Interviewer: How does a small helical protein grip a surface where greasy side chains lie among charged ones, spread over both helices and strands? That is the problem posed by our target, a CarD-like/TRCF RNAP-interacting domain-containing protein from Ktedonobacterales.

The target sequence is: MSIVILHVGERVFWGAPEVIYLEGTIASLQPTEQMAIVHIDRATPHSAHLIDSDIPFAANGLVPLKGDSPPGTTDKRSAERLPPPQLSDDEKIWRTAATAIHQVYGYQLPPDQEKTLIEQVKRELERDPARRAQIIASMDEILKREW

The starting binder is: LNIKIIVIKIVYPIFFLAHAEELRKGKDGEKLFEKAEKEMLKEVKKEKDATKEEKEQVKINLKFYRKYFLKN

Here is the predicted structure of the unmutated complex.
């Protein structure tokens, strides 16, 4: 078991480069409330409208940035338009479920246990057709944005 | 591990990220947030297997979401 300890001023990211990726610096850390405020200065182009925003995240969902930013990310709110990623609705739900599990456990679970939990969350998301549609619509809104 | 609470806690932040620009449009943004906030709290209240701590954390998260997503 490992515990990720975050600090104000630390570089972190949330999400994944294929869909929505937000990268920035921890501006405020509230450990007893399990929240962190991140000043976003780098993102995937579809989420570039969040650059220069202070975004609250569950602290467990943040990952320390250890190396270079992923390719295909931008620091410009007016970045050149890119084609939307080609994701099925099922992949959108899967990635939402994965993000939810990472908010709870970070990346500390064995891969087979992580997959099992992600599948459980995915099934719960799919039990309510209105909720499934809401997630897909929100992901599509993000993925379709232009700069 | 309460899967339904986990679902609730991811659905609404994704909605707020997707609608970040709309949330900053004054009265219309506030109405949008309050509708989502009411729905989130209603869903959490209905979840009988949720602990007191899990329910309180949702309220804490919403405090931060309100402060930072409605901020111009």
């Amino acid at each position: 078991m490992s515990i990720v300890i975050l600090h104000v001023g630390e570089r972190v990211f949330w999400g994944a480069p294929e869909v929505i990726y937000l990268e920035g610096t921890i501006a405020s850390l509230q450990p007893t409330e399990q929240m962190a405020i991140v000043h976003i200065d780098r993102a995937t182009p579809h989420s570039a409208h969040l650059i220069d925003s202070d975004i609250p995240f569950a602290a467990n969902g943040l990952v320390p940035l250890k190396g270079d930013s992923p390719p295909g990310t931008t620091d410009k709110r007016s970045a050149e338009r890119l084609p939307p990623p080609q994701l099925s609705d099922d992949e959108k739900i899967w990635r939402t479920a994965a993000t939810a599990i990472h908010q709870v456990y970070g990346y500390q679970l064995p891969p087979d246990q992580e997959k099992t939990l992600i599948e459980q969350v995915k099934r719960e998301l799919e039990r309510d057709p209105a909720r499934r549609a809401q997630i897909i619509a929100s992901m599509d809104e993000i993925l379709k944005r232009e700069w | 591990l309460n899967i339904k609470i986990i679902v609730i806690k991811i659905v609404y932040p994704i909605f707020f990220l997707a609608h970040a620009e709309e949330l900053r449009k004054g009265k219309d943004g506030e109405k949008l947030f309050e509708k989502a906030e009411k729905e989130m709290l209603k869903e959490v209240k209905k979840e009988k297997d949720a602990t007191k701590e899990e329910k309180e954390q949702v309220k804490i998260n919403l405090k931060f979401y309100r402060k930072y997503f409605l901020k111009n």

Designer: The binder's first helix runs along the target's helices, its third covers the strands, and its second contributes a salt bridge. All the structures and effects here are computed predictions, judged at the interface, rather than measurements. Each step is compared with the baseline, the best design so far.

Interviewer: What does alanine in place of the binder's Val7 do to affinity?

Designer: It leaves predicted affinity about the same, so valine stays. In the first helix, Val7 rests against the target's Glu124, Leu125 and Arg131. Alanine loses only Arg131, which suggests that this contact contributes little.

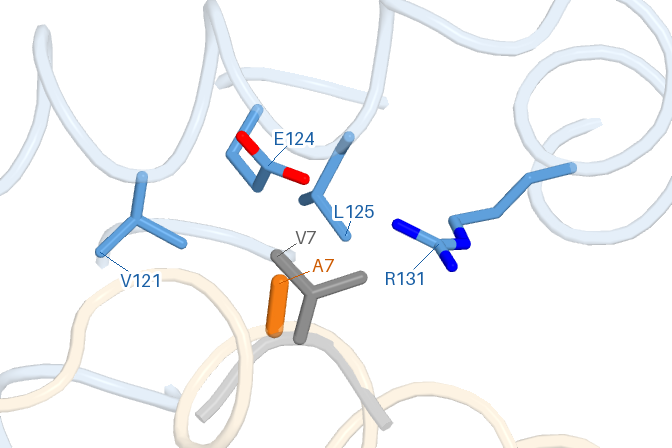
Alanine in place of Val7 near target Glu124, Leu125 and Arg131, with the old side chain gray, the new orange and target residues blue. Each close-up shows one of several predicted models, with close polar atoms joined by dashes; the text counts only contacts that most of the models share.

Interviewer: Does aspartate in place of Tyr68 make the binder less effective?

Designer: Yes, far less effective in the prediction. This third-helix ring covers the target's Ile37, Asp54 and Pro56, and with aspartate no reliable binding arrangement emerges. Aspartate probably both uncovers nonpolar surface and brings negative charge near Asp54.

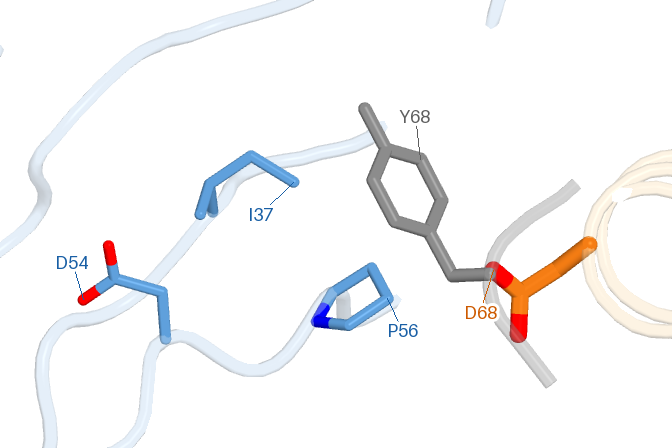
Aspartate in place of Tyr68, with target Ile37, Asp54 and Pro56.

Interviewer: Your verdict on valine in place of the binder's Leu17: help, hindrance or neither?

Designer: A large predicted hindrance. Leu17 reaches from the first helix to the target's Trp14, Leu22 and Leu50, whereas the valine variant cannot be placed with confidence. Valine is shorter and branches next to the backbone, so it may fit that hydrophobic patch poorly.

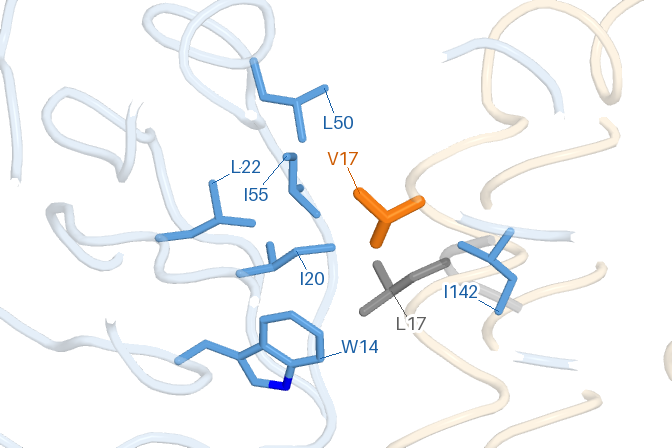
Valine in place of Leu17, with target Trp14, Leu22 and Leu50.

Interviewer: Is it correct that a binder with arginine in place of Lys63 outperforms the baseline?

Designer: Correct, it is predicted to bind better and becomes the baseline. Either residue forms a salt bridge from the third helix to the target's Glu33, though arginine's broad guanidinium group may pair more favorably. Elsewhere, binder Glu21 gains a bridge to target Arg77 and binder Leu17 loses target Leu22, so the cause may not be local.

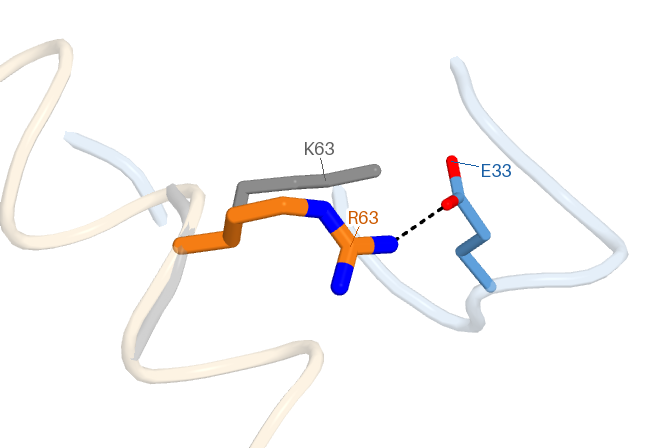
Arginine in place of Lys63, with target Glu33.

Interviewer: How does valine in place of the binder's Ile3 affect affinity?

Designer: It reduces predicted affinity. Near the start of the first helix, Ile3 meets the target's Gln120, Val121 and Glu124; valine meets Leu125 instead. Binder Ile14 also loses target Thr96. Isoleucine's extra carbon may help seat this end of the helix.

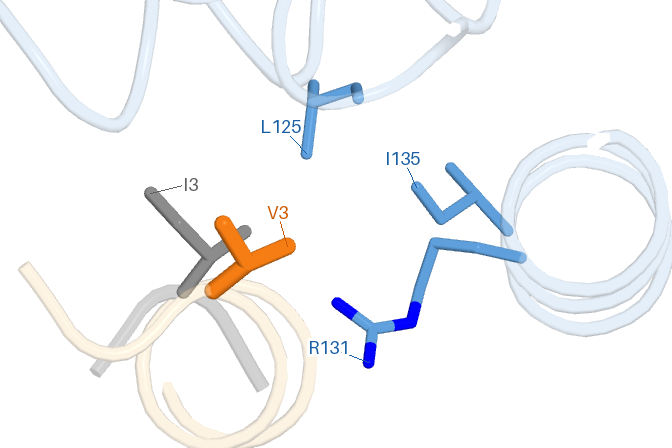
Valine in place of Ile3, the old binder overlaid on the new pose, with target Leu125, Arg131 and Ile135.

Interviewer: Is the binder less effective with asparagine in place of Glu21?

Designer: Yes, it is modelled as less effective. Glu21, late in the first helix, touches the target's His49 and forms salt bridges with its loop residues Arg77 and Arg145. Neutral asparagine keeps only His49, and the binder shifts. The negative charge seems to hold it in register.

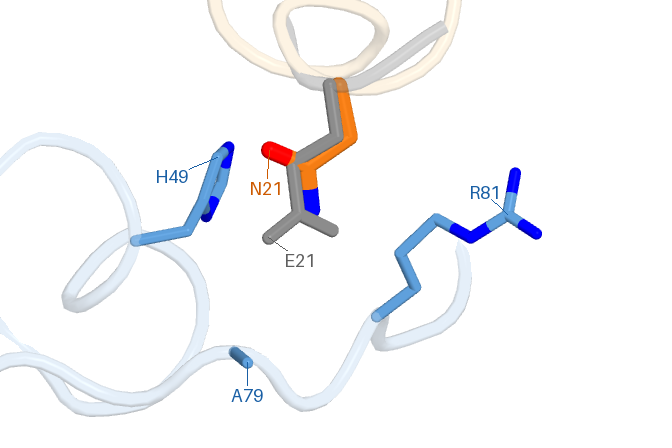
Asparagine in place of Glu21, the old binder overlaid on the new pose, with target His49, Ala79 and Arg81.

Interviewer: Do isoleucine in place of Leu17 and tryptophan in place of Phe64 together help or hinder the binder?

Designer: They hinder predicted binding greatly. Isoleucine keeps the target's Trp14 and Leu50 and adds Ile20. Tryptophan, in the third helix, keeps the target's Gln30, Met35 and Ile37 and trades packing against Glu33 for a hydrogen bond. These contacts don't explain the drop. Isoleucine branches early, as valine does, but neither replacement can be singled out.

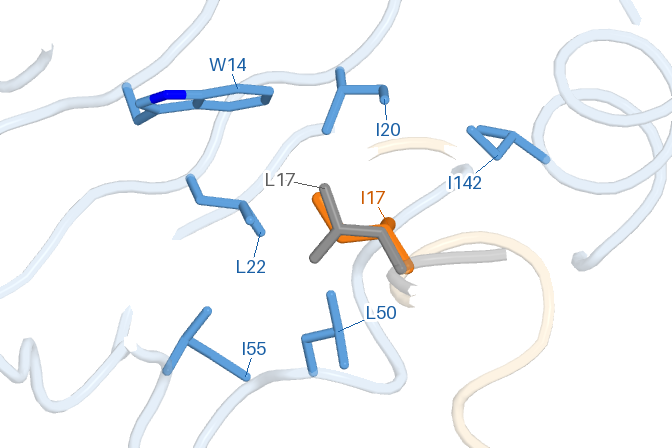
Isoleucine in place of Leu17, with target Trp14, Ile20 and Leu50.

Interviewer: Would a binder with alanine in place of Lys9 and phenylalanine in place of Ile10 outperform the baseline?

Designer: No, it is predicted to underperform badly. In the first helix, Lys9 only grazes the target's Gln103, and alanine makes no lasting contact. Ile10 sits on the target's Thr96, Thr99 and Ala100; phenylalanine keeps Ala100 but moves toward Gly61, Gln103 and Val104. Binder Val11 loses target Arg131 and Gln134. The ring may be too bulky, though the alanine could share responsibility.

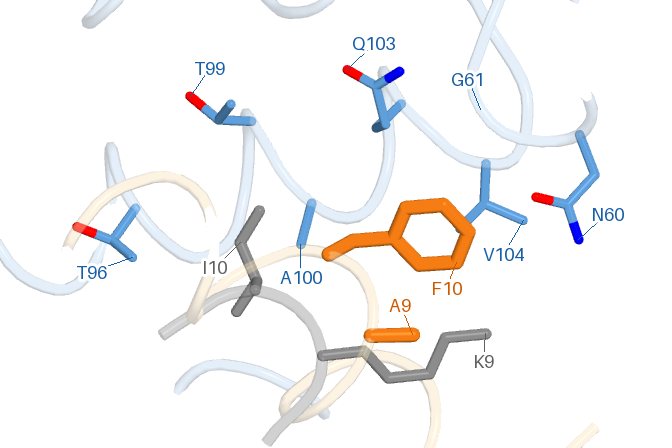
Phenylalanine in place of Ile10 and alanine in place of Lys9, with target Thr96, Thr99, Ala100, Gln103 and Val104.

Interviewer: What happens to affinity with leucine in place of the binder's Asn61?

Designer: Predicted affinity falls. Both side chains lie against the target's Met35 from the third helix, and binder Ile60 now touches it too. Leucine might seem a natural partner for methionine, and the contacts don't account for the loss.

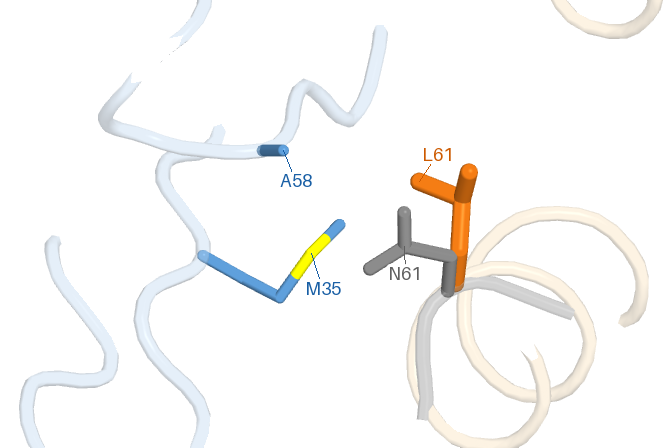
Leucine in place of Asn61, the old binder overlaid on the new pose, with target Met35 and Ala58.

Interviewer: Does glutamine in place of Ile10 render the binder less effective?

Designer: Yes, by the prediction. Glutamine leaves the target's Thr96, Thr99 and Ala100 for Arg95. The binder shifts, and its Val7 and Val11 lose target Arg131. A flexible amide seems a poor match for the small, methyl-bearing side chains that isoleucine covers.

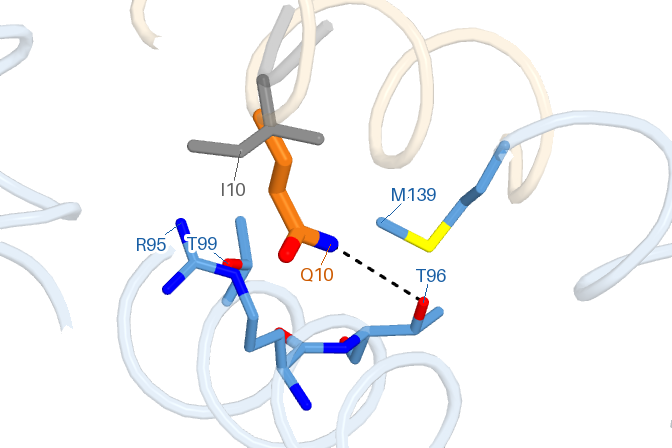
Glutamine in place of Ile10, the old binder overlaid on the new pose, with target Arg95, Thr96 and Thr99.

Interviewer: Is tyrosine in place of the binder's Phe15 a help, a hindrance or neither?

Designer: A hindrance to modelled binding. This first-helix ring only brushes the target's Ser138, and tyrosine adds a faint touch on Gln134. Binder Leu17 loses a backbone hydrogen bond with target His49, so the cost may be indirect.

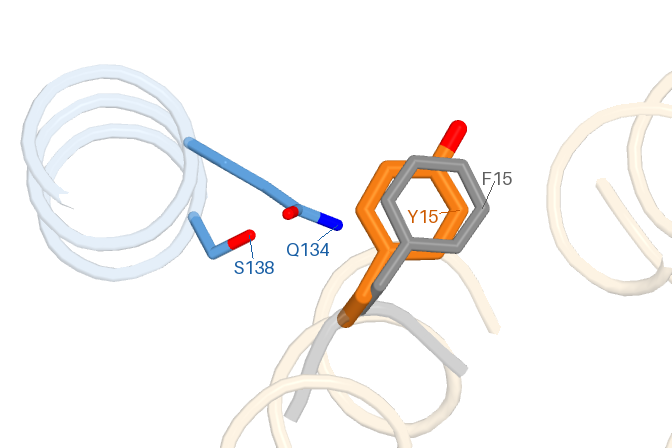
Tyrosine in place of Phe15, with target Gln134 and Ser138.

Interviewer: Is it correct that threonine in place of the binder's Val11 beats the baseline?

Designer: Correct, predicted binding improves, and threonine joins Arg63 in the baseline. Both residues meet the target's Arg131, Gln134 and Ile135 from the first helix. Threonine keeps valine's shape while exchanging a methyl for a hydroxyl, which may suit these partly polar surroundings, although no new hydrogen bond appears.

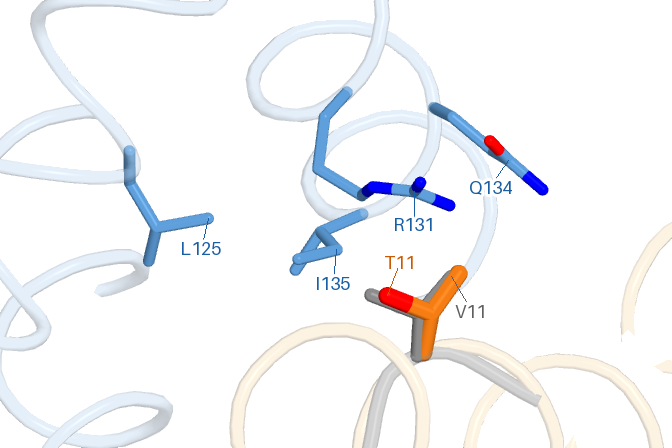
Threonine in place of Val11, with target Arg131, Gln134 and Ile135.

Interviewer: What do leucine in place of Ile14 and histidine in place of Phe15 do to the binder's affinity?

Designer: Together they reduce it in the prediction. Ile14 spans the target's Thr96 and Ser138; leucine gives up Thr96 for Ile135 and Met139. Histidine skims Ser138, as phenylalanine does, and binder Glu21 stops packing against target His49. Either replacement could be responsible.

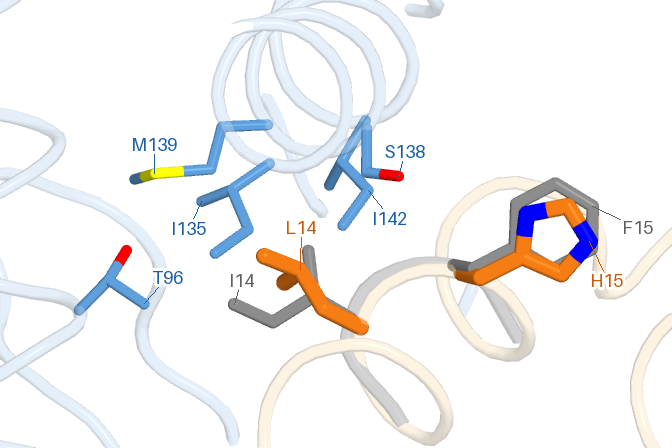
Leucine in place of Ile14 and histidine in place of Phe15, with target Thr96, Ile135, Ser138 and Met139.

Interviewer: Does aspartate in place of Glu43 leave the binder less effective?

Designer: No, it is predicted to be about equally effective, so glutamate remains. Both acids reach from the second helix to form a salt bridge with the target's Arg131. That flexible arginine can apparently accommodate either length.

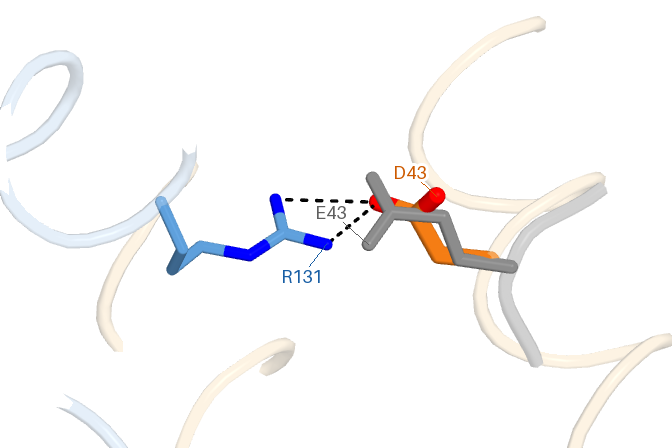
Aspartate in place of Glu43, with target Arg131.

Interviewer: And your verdict on asparagine in place of the binder's Phe64?

Designer: A major hindrance to predicted binding. Phe64 spreads across the target's Gln30, Glu33, Met35 and Ile37, while asparagine holds no consistent contact. A small polar group presumably cannot stand in for that broad nonpolar face.

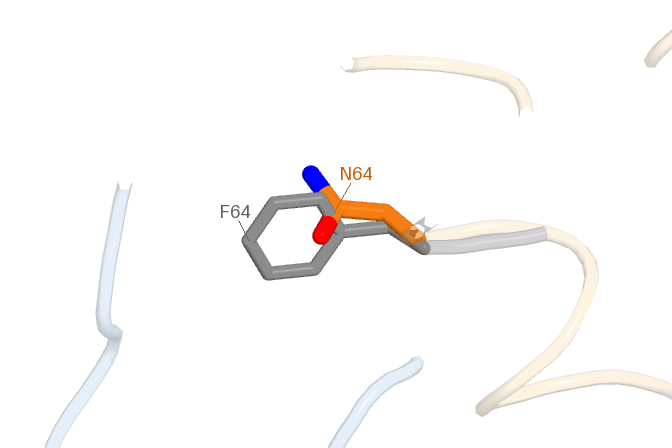
Asparagine in place of Phe64, the old binder overlaid on the new pose, with no target residue near enough to draw.

Interviewer: Can we say that a binder with arginine in place of Phe69 outperforms the baseline?

Designer: No, the prediction puts it far behind. Phe69, late in the third helix, lies on the target's Ile55 and Pro56. With arginine, no trustworthy complex is predicted, probably because that nonpolar patch offers nothing to compensate a buried charge.

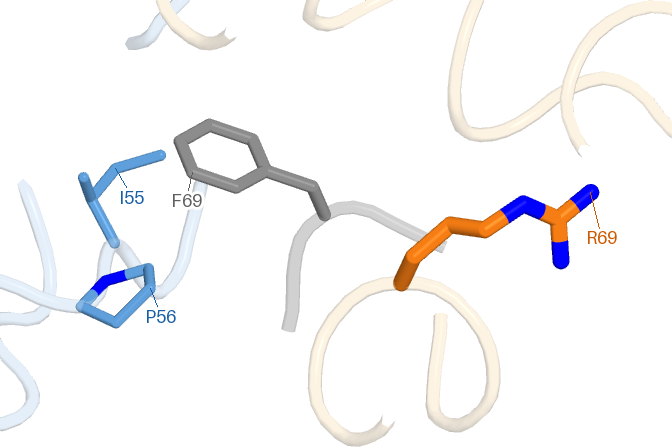
Arginine in place of Phe69, the variant overlaid on the earlier design's pose, with target Ile55 and Pro56.

Interviewer: What does threonine in place of the binder's Ile10 do to affinity?

Designer: It lowers computed affinity. Threonine keeps the target's Thr99 and Ala100 and hydrogen-bonds to Gln103, but loses Thr96. Binder Thr11 also loses target Arg131. As with glutamine, polarity seems not to repay the loss of isoleucine's packing.

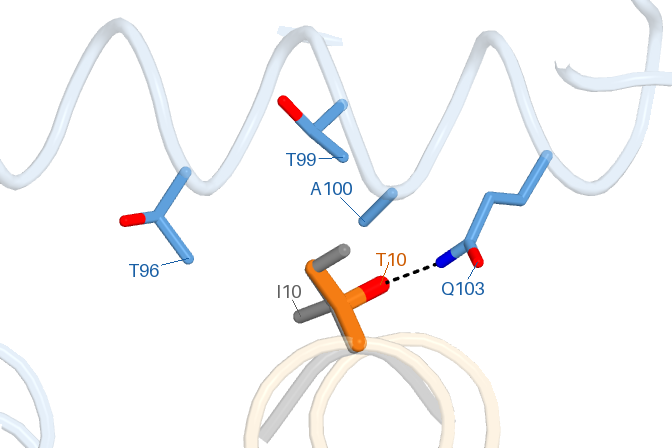
Threonine in place of Ile10, with target Thr96, Thr99, Ala100 and Gln103.

Interviewer: Do histidine in place of Leu1 and phenylalanine in place of Pro13 make the binder less effective?

Designer: No, more effective in the prediction, and both are kept. At the binder's tip, histidine retains leucine's contact with target Tyr105 and adds Val104. Pro13 hardly reaches target Gln103, whereas phenylalanine nestles against the target's Trp14, Ile55 and Phe57. Covering that hydrophobic cluster and removing a proline from the first helix could both help, but the credit belongs to the pair.

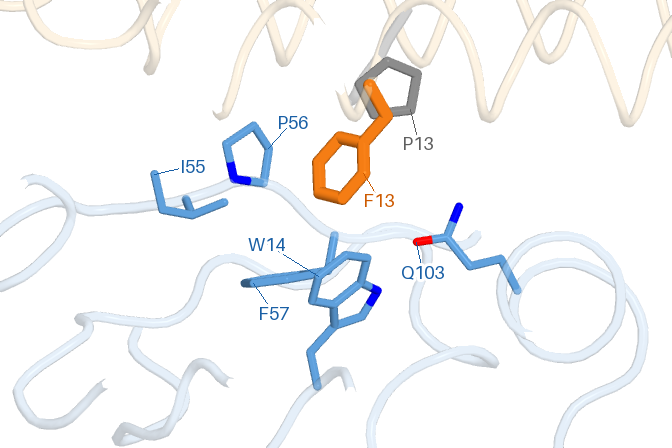
Phenylalanine in place of Pro13, with target Trp14, Ile55, Phe57 and Gln103.

Interviewer: Which design comes out best overall?

Designer: That one, carrying His1, Thr11, Phe13 and Arg63. It is predicted to bind far better than the starting design, with a confidently modelled interface.

Its sequence is: HNIKIIVIKITYFIFFLAHAEELRKGKDGEKLFEKAEKEMLKEVKKEKDATKEEKEQVKINLRFYRKYFLKN

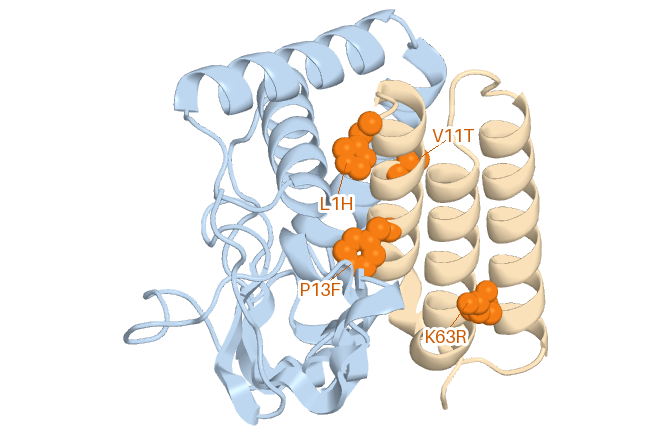
The final complex, with the target pale blue, the binder pale orange and side chains that differ from the start as orange spheres.

Interviewer: So what does this target want from a binder?

Designer: The predictions favor well-fitted hydrophobic side chains along the binder's first helix: Ile3 by the target's Val121, Ile10 over its Thr96 and Ala100, and Leu17 against its Trp14 and Leu50. They also favor binder Phe13 and His1, as a pair. On the third helix, they favor aromatic rings at Phe64, Tyr68 and Phe69, covering the target's Met35, Ile37, Ile55 and Pro56.

Around that core, they favor complementary polar groups: binder Glu21 facing target Arg77 and Arg145, binder Arg63 facing target Glu33, and binder Thr11 beside target Arg131 and Gln134. Binder position 43 accepts either acid, and position 7 tolerates alanine.

The things to avoid in the binder are polar or charged replacements for Ile10 or the third-helix rings, shortening Ile3 or Leu17, and neutralizing Glu21. Nor is extra hydrophobicity or an added hydroxyl automatically useful, as leucine at 61 and tyrosine at 15 show. The predictions favor side chains that match the local patch in both shape and polarity.